Student: This site seems to ask for several things at once. It has a greasy patch that wants nonpolar cover, acidic and basic side chains that want opposite charges, and a glycine-containing loop that offers little except its backbone. How does one small helical protein satisfy all of that? Here are the sequences.
Target, a DUF4160 domain-containing protein from Spirochaetales: MPQIFSIGGYVIYFWSDEGEPKEPVHVHVAQGKPQKNGTKIWITKSMHCIVAHNKSKIPMHILNDIMSVIEIRAPYICSEWQKHFEGISFYC
Starting binder, an 89-residue minibinder: MKSKKSAKKVIRFVKLTAKNVKNRQDAESFVALMLTKARRAKKSKKNRKKMLKVLSKNMEFAKKLAKKYGGEAEDYFKKLKEIMKKLKK

In silico complex, binder last:
């Protein structure tokens, strides 16, 4: 399971086992360590974030900060995704 | 007020992020966080004064991280420095 980076006690990661068909690129965000109910965020073709869900209930002001960092770092995240899954598609 | 509580939580989040830098990826994320906060302060006067204080206190640490790790941390720091110069005018 690749952890991509951490920020403010939150980890940003994606699960290493994607089924077929593969999903569009996304990351999860969780406090402390990866969790099954981790917040899910789509990364768009234009390198913006769309919240798929916030089941781990990250406070919105913190989530907004994290998403701003994800957007700046989205090219790196997409590169790591493409290396791992040998392909990439975008939610929109 | 809600904006004062948000500013306090934002200041704490920068401080917590700085404490958690353990590797290059964390360093790049920290400098990116400072960059996004500086850009937000440039676009809006809301909480600008308090945000500038927090950013200024962390500029030397961000500089050290950029020099130590290079790469994207250095690129983010260059952009951060330019915005900070404009905001201090």
């Amino acid at each position: 399971m690749p952890q991509i980076f951490s920020i403010g006690g939150y980890v940003i990661y994606f699960w290493s086992d994607e089924g077929e068909p593969k999903e569009p690129v996304h990351v999860h965000v969780a406090q402390g360590k990866p969790q099954k109910n981790g917040t899910k965020i789509w990364i768009t073709k234009s390198m913006h974030c769309i919240v798929a869900h916030n089941k781990s209930k990250i406070p919105m002001h913190i989530l907004n900060d994290i998403m701003s960092v994800i957007e700046i770092r989205a090219p790196y995240i997409c590169s790591e995704w493409q290396k791992h899954f040998e392909g990439i598609s975008f939610y929109c | 007020m809600k904006s004062k509580k948000s500013a306090k939580k934002v200041i704490r989040f920068v401080k917590l992020t700085a404490k958690n830098v353990k590797n290059r990826q964390d360093a790049e994320s920290f400098v990116a966080l400072m960059l996004t906060k500086a850009r937000r302060a440039k676009k809006s006067k809301k909480n600008r004064k308090k945000m500038l204080k927090v950013l200024s206190k962390n500029m030397e640490f961000a500089k050290k991280l950029a020099k130590k790790y290079g790469g994207e941390a250095e690129d983010y720091f260059k952009k951060l420095k330019e915005i900070m110069k404009k905001l201090k005018k």

Tutor: We can take the substitutions variant by variant, each judged against the best design so far. Both the structures and the changes in binding are a computational model's predictions, not observations. On the target, the greasy patch includes Phe5, Ile7, Ile62, Ile66, Val69 and Ile72; Asp65 and Arg73 carry the charges, and Gly8 and Gly9 form the loop.

Student: Start with Phe13 to Thr on the binder's helix 1, plus Gln25 to Leu and Asp26 to Leu on helix 2. How would that fare relative to the starting design?

Tutor: Likely far worse, so the starting design stays. Phe13 covers the target's Ile7, Gly8, Tyr10, Ile62, Asp65 and Ile66. Gln25 touches Phe5 and Tyr76 and hydrogen-bonds to Arg73 and Tyr76, while Asp26 bonds to Ser6. The model can't place the variant with confidence, so its new contacts can't be read. Losing a large aromatic and two polar partners together is a plausible cause, but the blame can't be divided.

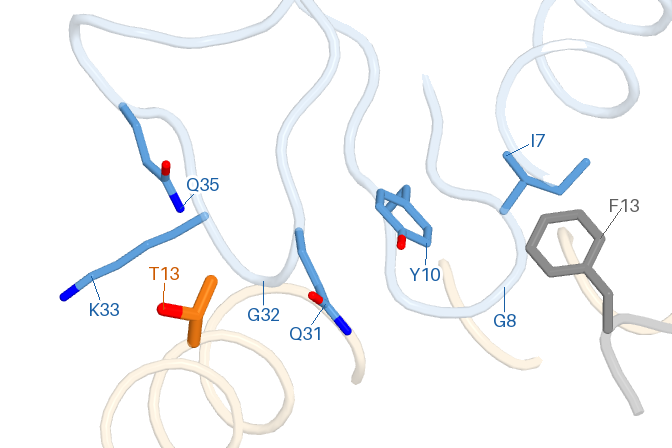
Phe13 to Thr laid onto the earlier design's pose, with the old side chain gray, the new one orange, and target residues including Ile7, Gly8 and Tyr10 blue. Throughout, dashed lines are the polar contacts of just the one model drawn; a bond that most other predictions lack is treated as absent in the text.

Student: Now three on helix 2: Asp26 to Glu, Ser29 to Thr and Thr36 to Lys. Do they improve, impair or maintain binding?

Tutor: They likely impair it, by a large margin, and nothing is carried forward. Before the change, Asp26 bonds to Ser6, Ser29 touches Phe5 and bonds to Arg73, and Thr36 rests against Ser68. Again the predicted pose is unreliable. Two of these swaps are conservative on paper, which suggests that size matters here as well as charge, though the contacts don't show which one hurts.

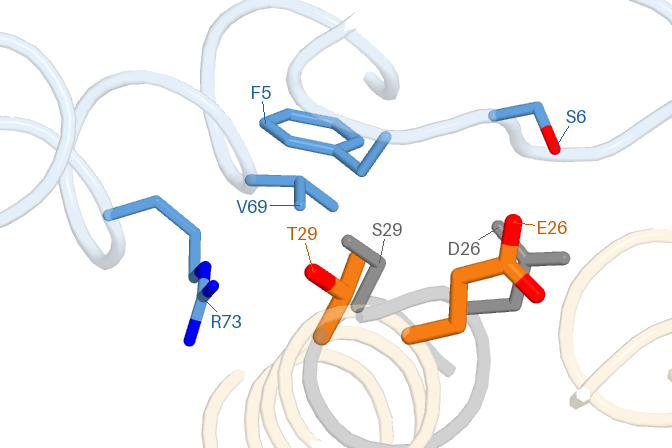
Ser29 to Thr and Asp26 to Glu, with the target's Phe5, Ser6, Val69 and Arg73.

Student: Staying on helix 2, take Ala32 to Val, Thr36 to Tyr and Arg40 to Gly. Does this fit the target better?

Tutor: No, predicted binding worsens, and the best design so far is unchanged. Yet two positions gain contacts: Val32 adds Val69 and Arg73 to Ala32's touch on Ile72, and Tyr36 reaches Asp65 as well as Ser68. Gly40, however, has no side chain to replace Arg40's salt bridge with Asp65 and hydrogen bond to Ser68. That loss probably matters, although Leu35 also lets go of Ile72.

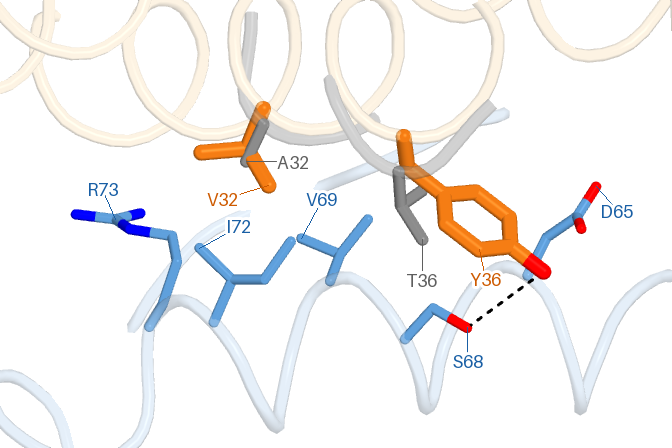
Ala32 to Val and Thr36 to Tyr, with the target's Asp65, Ser68, Val69, Ile72 and Arg73.

Student: A single substitution next, Leu33 to Met in helix 2. Is it predicted to be the better binder?

Tutor: No, it is predicted worse, and Leu33 stays. Leu33 packs against Ile7, Asp65 and Val69; Met33 keeps the two greasy partners but loses Asp65, and Phe13 drops Ile66. Met is nonpolar too, so the side chain's shape probably counts here, not just its greasiness.

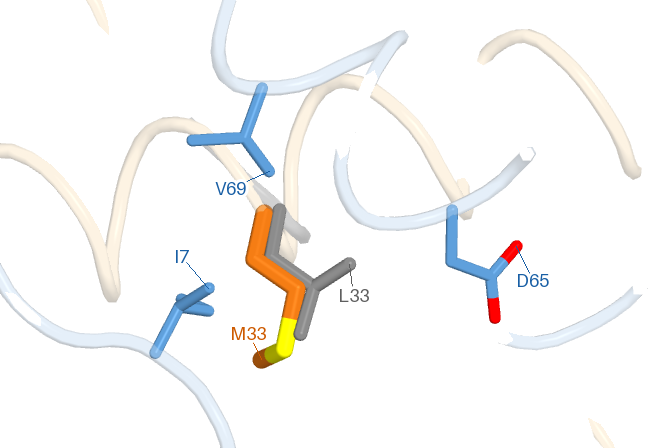
Leu33 to Met, with the target's Ile7, Asp65 and Val69.

Student: What about Gln25 to Glu, Ser29 to Gln and Leu35 to Met, all on helix 2? How would you characterise the binding?

Tutor: Strongly impaired, by prediction, so none is kept. Gln25's contacts with Phe5, Tyr76 and Arg73 give way to a marginal touch on Ile4. Gln29 adds Ile7 but loses the bond to Arg73, while Met35 still meets Ile72. The whole binder also shifts, so the damage can't be pinned on one residue.

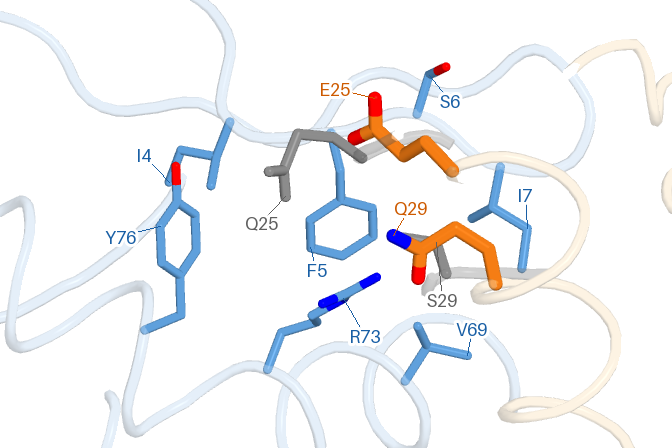
Ser29 to Gln and Gln25 to Glu, with target residues including Phe5, Ile7, Arg73 and Tyr76.

Student: Here is a spread-out set: Phe13 to Met on helix 1, Arg40 to Glu on helix 2 and Tyr76 to Asp on helix 4. Worth pursuing?

Tutor: Not for binding; it is predicted to be worse, and the starting design still leads. Met13 keeps only Gly8 from Phe13's broad set. Glu40 puts a negative charge near the target's Asp65, where Arg40 made a salt bridge, and Asp76 hardly meets Ile72, which Tyr76 covered. Like charges repel, so Glu40 is a likely contributor, but all three positions lose something.

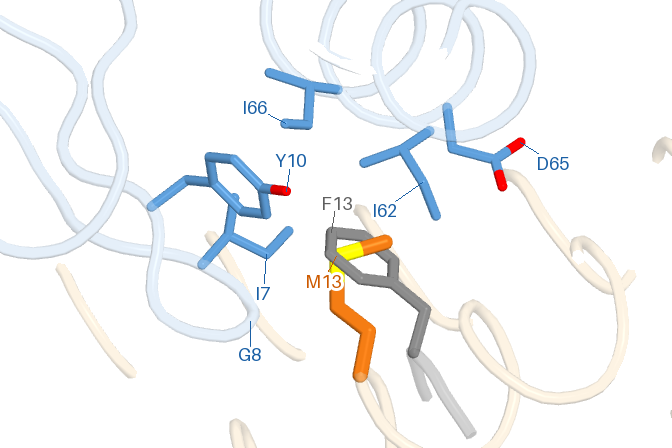
Phe13 to Met, with the target's Ile7, Gly8, Tyr10, Ile62, Asp65 and Ile66.

Student: Suppose the binder carries Phe13 to Tyr and Asn20 to Arg on helix 1, with Glu28 to Asp on helix 2. How does it compare?

Tutor: Likely better, so all three are carried forward. Tyr13 is still aromatic but now meets His61 and Asp65 instead of Phe13's wider set. Arg20 packs on Gly8, which Asn20 only grazed, and Asp28 keeps Glu28's salt bridge with Arg73 while packing closer. The longer Arg20 may help, but the three substitutions can't be separated.

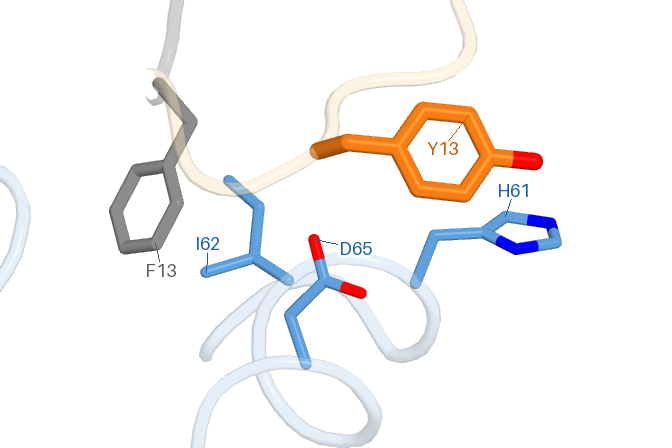
Phe13 to Tyr, with the target's His61, Ile62 and Asp65.

Student: Next, Leu35 to Ala alone, on helix 2. Does it improve or impair binding?

Tutor: It likely impairs it, and badly; Leu35 stays. Leu35 packs on Ile72, and Ala35 is too small to keep a steady contact. Helix 1 also trades touches on His61 and Ile62 for others on Ile7 and Gly8. Lost greasy cover is the natural inference, though one lost contact doesn't fully explain so large a drop.

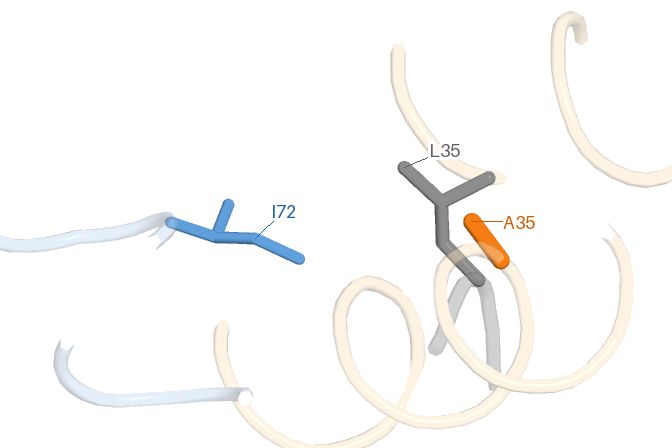
Leu35 to Ala, with the target's Ile72.

Student: And Arg12 to Met on helix 1: does it improve the match with the target?

Tutor: No, predicted binding is about the same, so Arg12 remains. Either residue pairs with Ile62 backbone to backbone and packs against it. Arg12's charge has no charged partner on the target, which probably explains why losing it costs little.

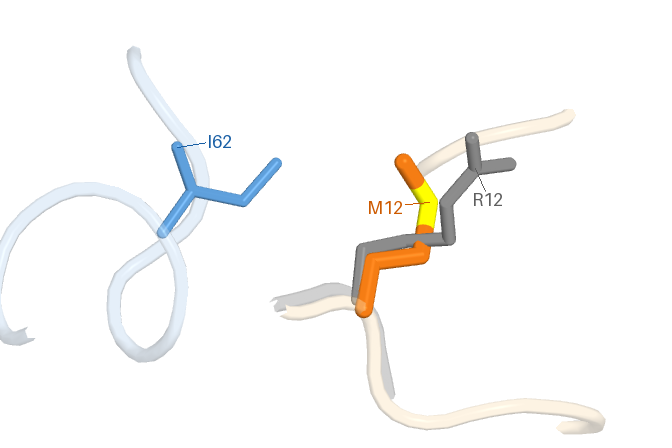
Arg12 to Met, with the target's Ile62.

Student: Then Arg12 to Leu on helix 1, with Gln25 to Glu and Arg40 to Asn on helix 2. Is this the better binder?

Tutor: No, it is predicted to be far worse, and it is set aside. Glu25 does gain a salt bridge with Arg73, but gives up Gln25's contacts with Phe5 and Tyr76. Leu12 loses Ile62, and Asn40 loses both Asp65 and Ser68. The pose moves as well. One new salt bridge apparently can't pay for all that.

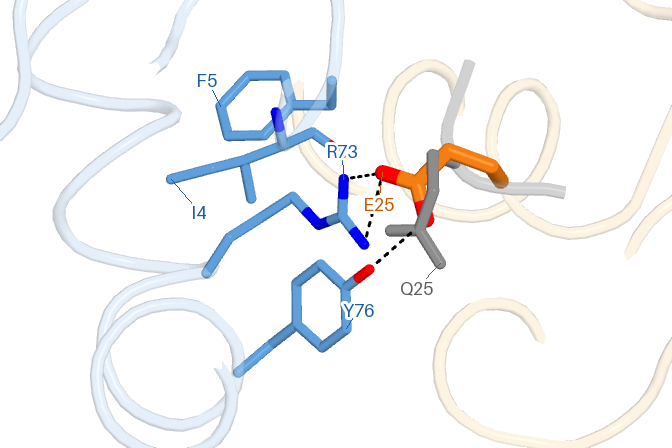
Gln25 to Glu, with the target's Ile4, Phe5, Arg73 and Tyr76.

Student: Lys37 to His, alone on helix 2. What is the binding outcome?

Tutor: Improved, by prediction, so His37 joins Tyr13, Arg20 and Asp28 in the best design so far. Lys37's salt bridge with Asp65 becomes a hydrogen bond. Elsewhere Tyr13 now bonds to the backbone of Ile7 and packs on Gly8, and Lys9 regains His61, while a few other helix 1 touches disappear. The contacts don't settle why this is better, but a full positive charge at 37 seems unnecessary.

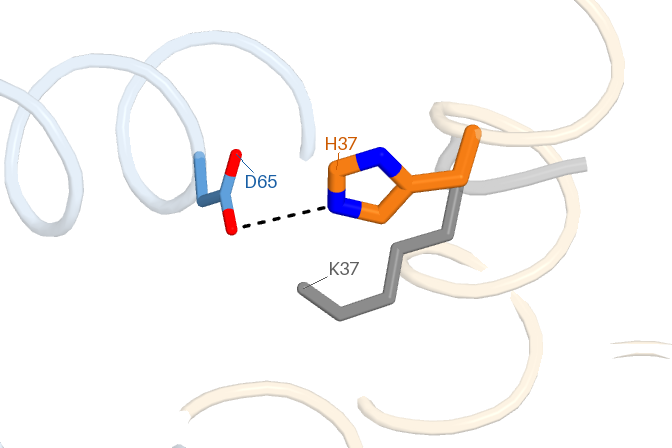
Lys37 to His, with the target's Asp65.

Student: Val10 to Met and Tyr13 to Glu on helix 1, and Leu35 to Lys on helix 2. Worth pursuing?

Tutor: No, it is expected to bind far worse, and the best design so far holds. Val10 packs on His61, Tyr13 covers Gly8, Tyr10, Ile62 and Asp65, and Leu35 covers Ile72. The model finds no trustworthy pose for the replacement. Putting charges where aromatic and greasy side chains sat is a likely problem, particularly Glu13 in the neighbourhood of Asp65.

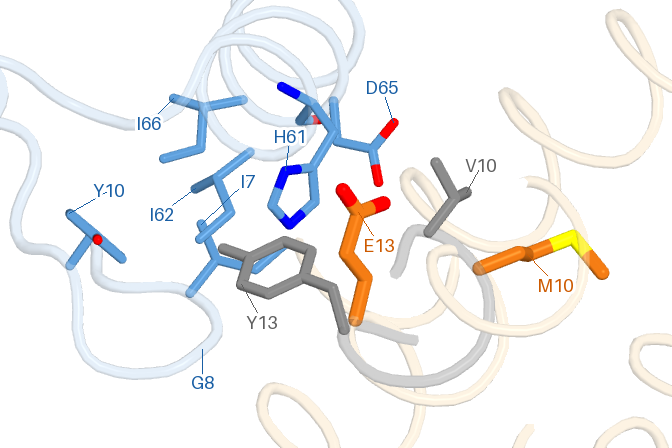
Tyr13 to Glu and Val10 to Met laid onto the earlier design's pose, with target residues including Gly8, His61, Ile62 and Asp65.

Student: Three on helix 1 now: Tyr13 to Asn, Leu16 to Tyr and Arg20 to Lys. How would they fare?

Tutor: Likely much worse, so none is adopted. Asn13, Tyr16 and Lys20 all lack steady contact with the target, whereas Tyr13 covered a broad patch and Arg20 packed on Gly8 and Gly9. Lys9, Leu33 and His37 lose contacts too. Replacing an aromatic with small, polar Asn probably contributes, but its share is unknown.

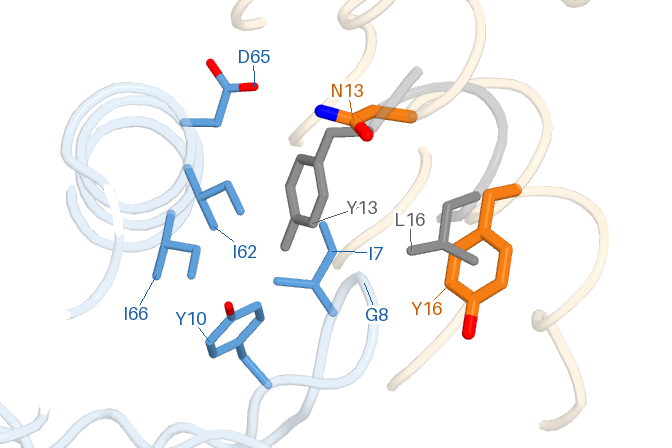
Tyr13 to Asn and Leu16 to Tyr, with the target's Ile7, Gly8, Tyr10, Ile62, Asp65 and Ile66.

Student: Back to helix 2 with Leu33 to Met, Leu35 to Arg and Arg40 to Lys. Improve, impair or maintain?

Tutor: Likely a severe impairment, and the best design so far stands. Leu33 and Leu35 supply greasy packing, while Arg40 bonds to the backbone of Asn64, pairs with Asp65 and bonds to Ser68. The variant has no dependable pose. Lys40 keeps the charge, so a charged Arg35 in place of greasy Leu35 is a reasonable suspect, not a proven one.

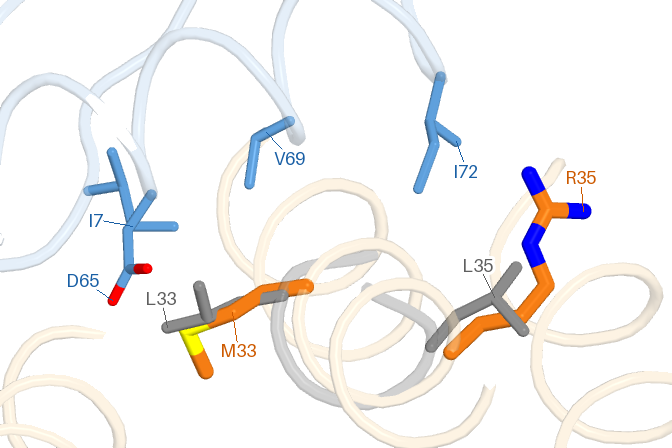
Leu33 to Met and Leu35 to Arg laid onto the earlier design's pose, with the target's Ile7, Asp65, Val69 and Ile72.

Student: Does Lys9 to Asn, alone on helix 1, suit the interface better?

Tutor: No, predicted binding worsens, and Lys9 stays. Lys9 packs on His61; Asn9 only skims it. Asn is shorter, so it probably can't provide the same cover.

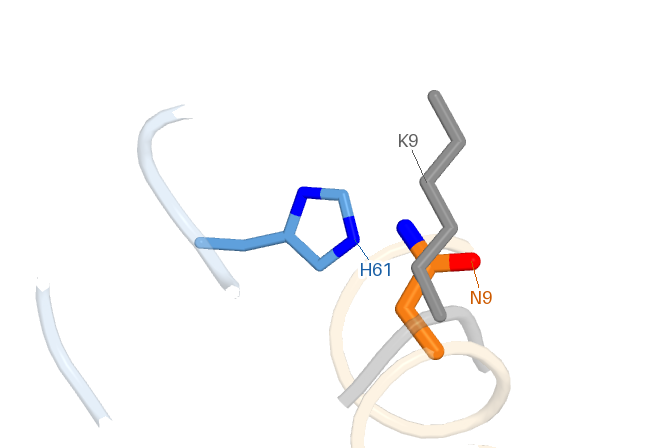
Lys9 to Asn, with the target's His61.

Student: Finally, Tyr13 to Phe and Leu16 to Arg on helix 1, with Ser29 to Ala on helix 2. Is that the better binder?

Tutor: Yes, it is predicted better, and all three are carried forward. Phe13 keeps Tyr13's packing and adds Ile7 and Ile66, though it gives up the bond to Ile7's backbone. Arg16 bonds to the backbone of Gly8, where Leu16 made only slight contact. Ala29 loses Ser29's bond to Arg73 but still packs on Phe5. More greasy cover and a new polar contact may outweigh the lost bonds, but no single substitution earns the credit.

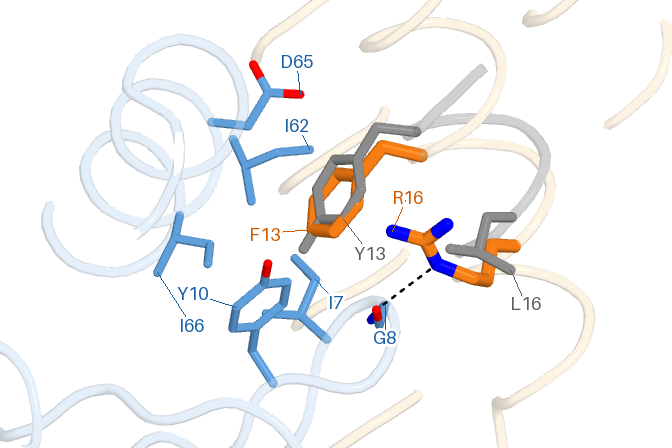
Tyr13 to Phe and Leu16 to Arg, with the target's Ile7, Gly8, Tyr10, Ile62, Asp65 and Ile66.

Student: So which design comes out best overall?

Tutor: This last one, predicted to be far better than the start. It differs there by Arg16, Arg20, Asp28, Ala29 and His37; position 13 is back to Phe.
Final binder: MKSKKSAKKVIRFVKRTAKRVKNRQDADAFVALMLTHARRAKKSKKNRKKMLKVLSKNMEFAKKLAKKYGGEAEDYFKKLKEIMKKLKK

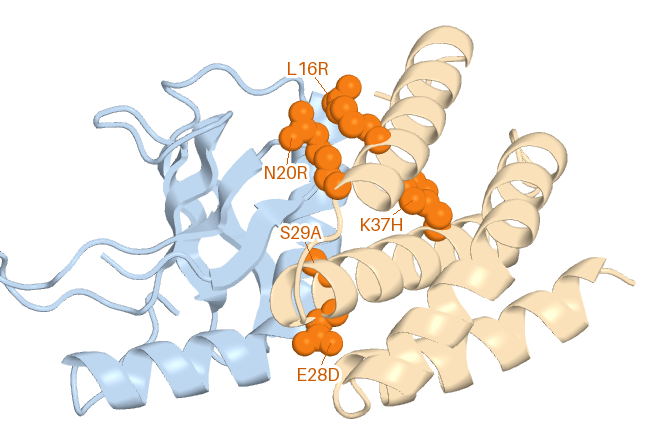
The whole final complex, with the target pale blue, the binder pale orange, and the side chains that differ from the start shown as orange spheres.

Student: What does this target want from a binder, then?

Tutor: The predictions favor a greasy core with polar contacts around it. The clearest lessons come from single substitutions: keep Leu at 33 and 35, keep Lys at 9, and prefer His to Lys at 37. Position 12 tolerates Arg or Met.

The rest is less certain, because those substitutions came in groups. Position 13 favors an aromatic: Phe and Tyr both appear in improved variants, while Thr, Met, Glu and Asn appear only in worse ones. Arg at 16 and 20 suits the glycine loop, and an acid at 28 suits Arg73. Keep Gln25 and Asp26, a small residue at 29, and Arg40 facing Asp65, since every replacement tried at 40 sits in a losing variant.

Avoid acids close to Asp65, charges in place of the greasy leucines, and trading broad packing for one new salt bridge. Even a conservative swap deserves suspicion: Leu33 to Met looks mild, yet is predicted to weaken binding.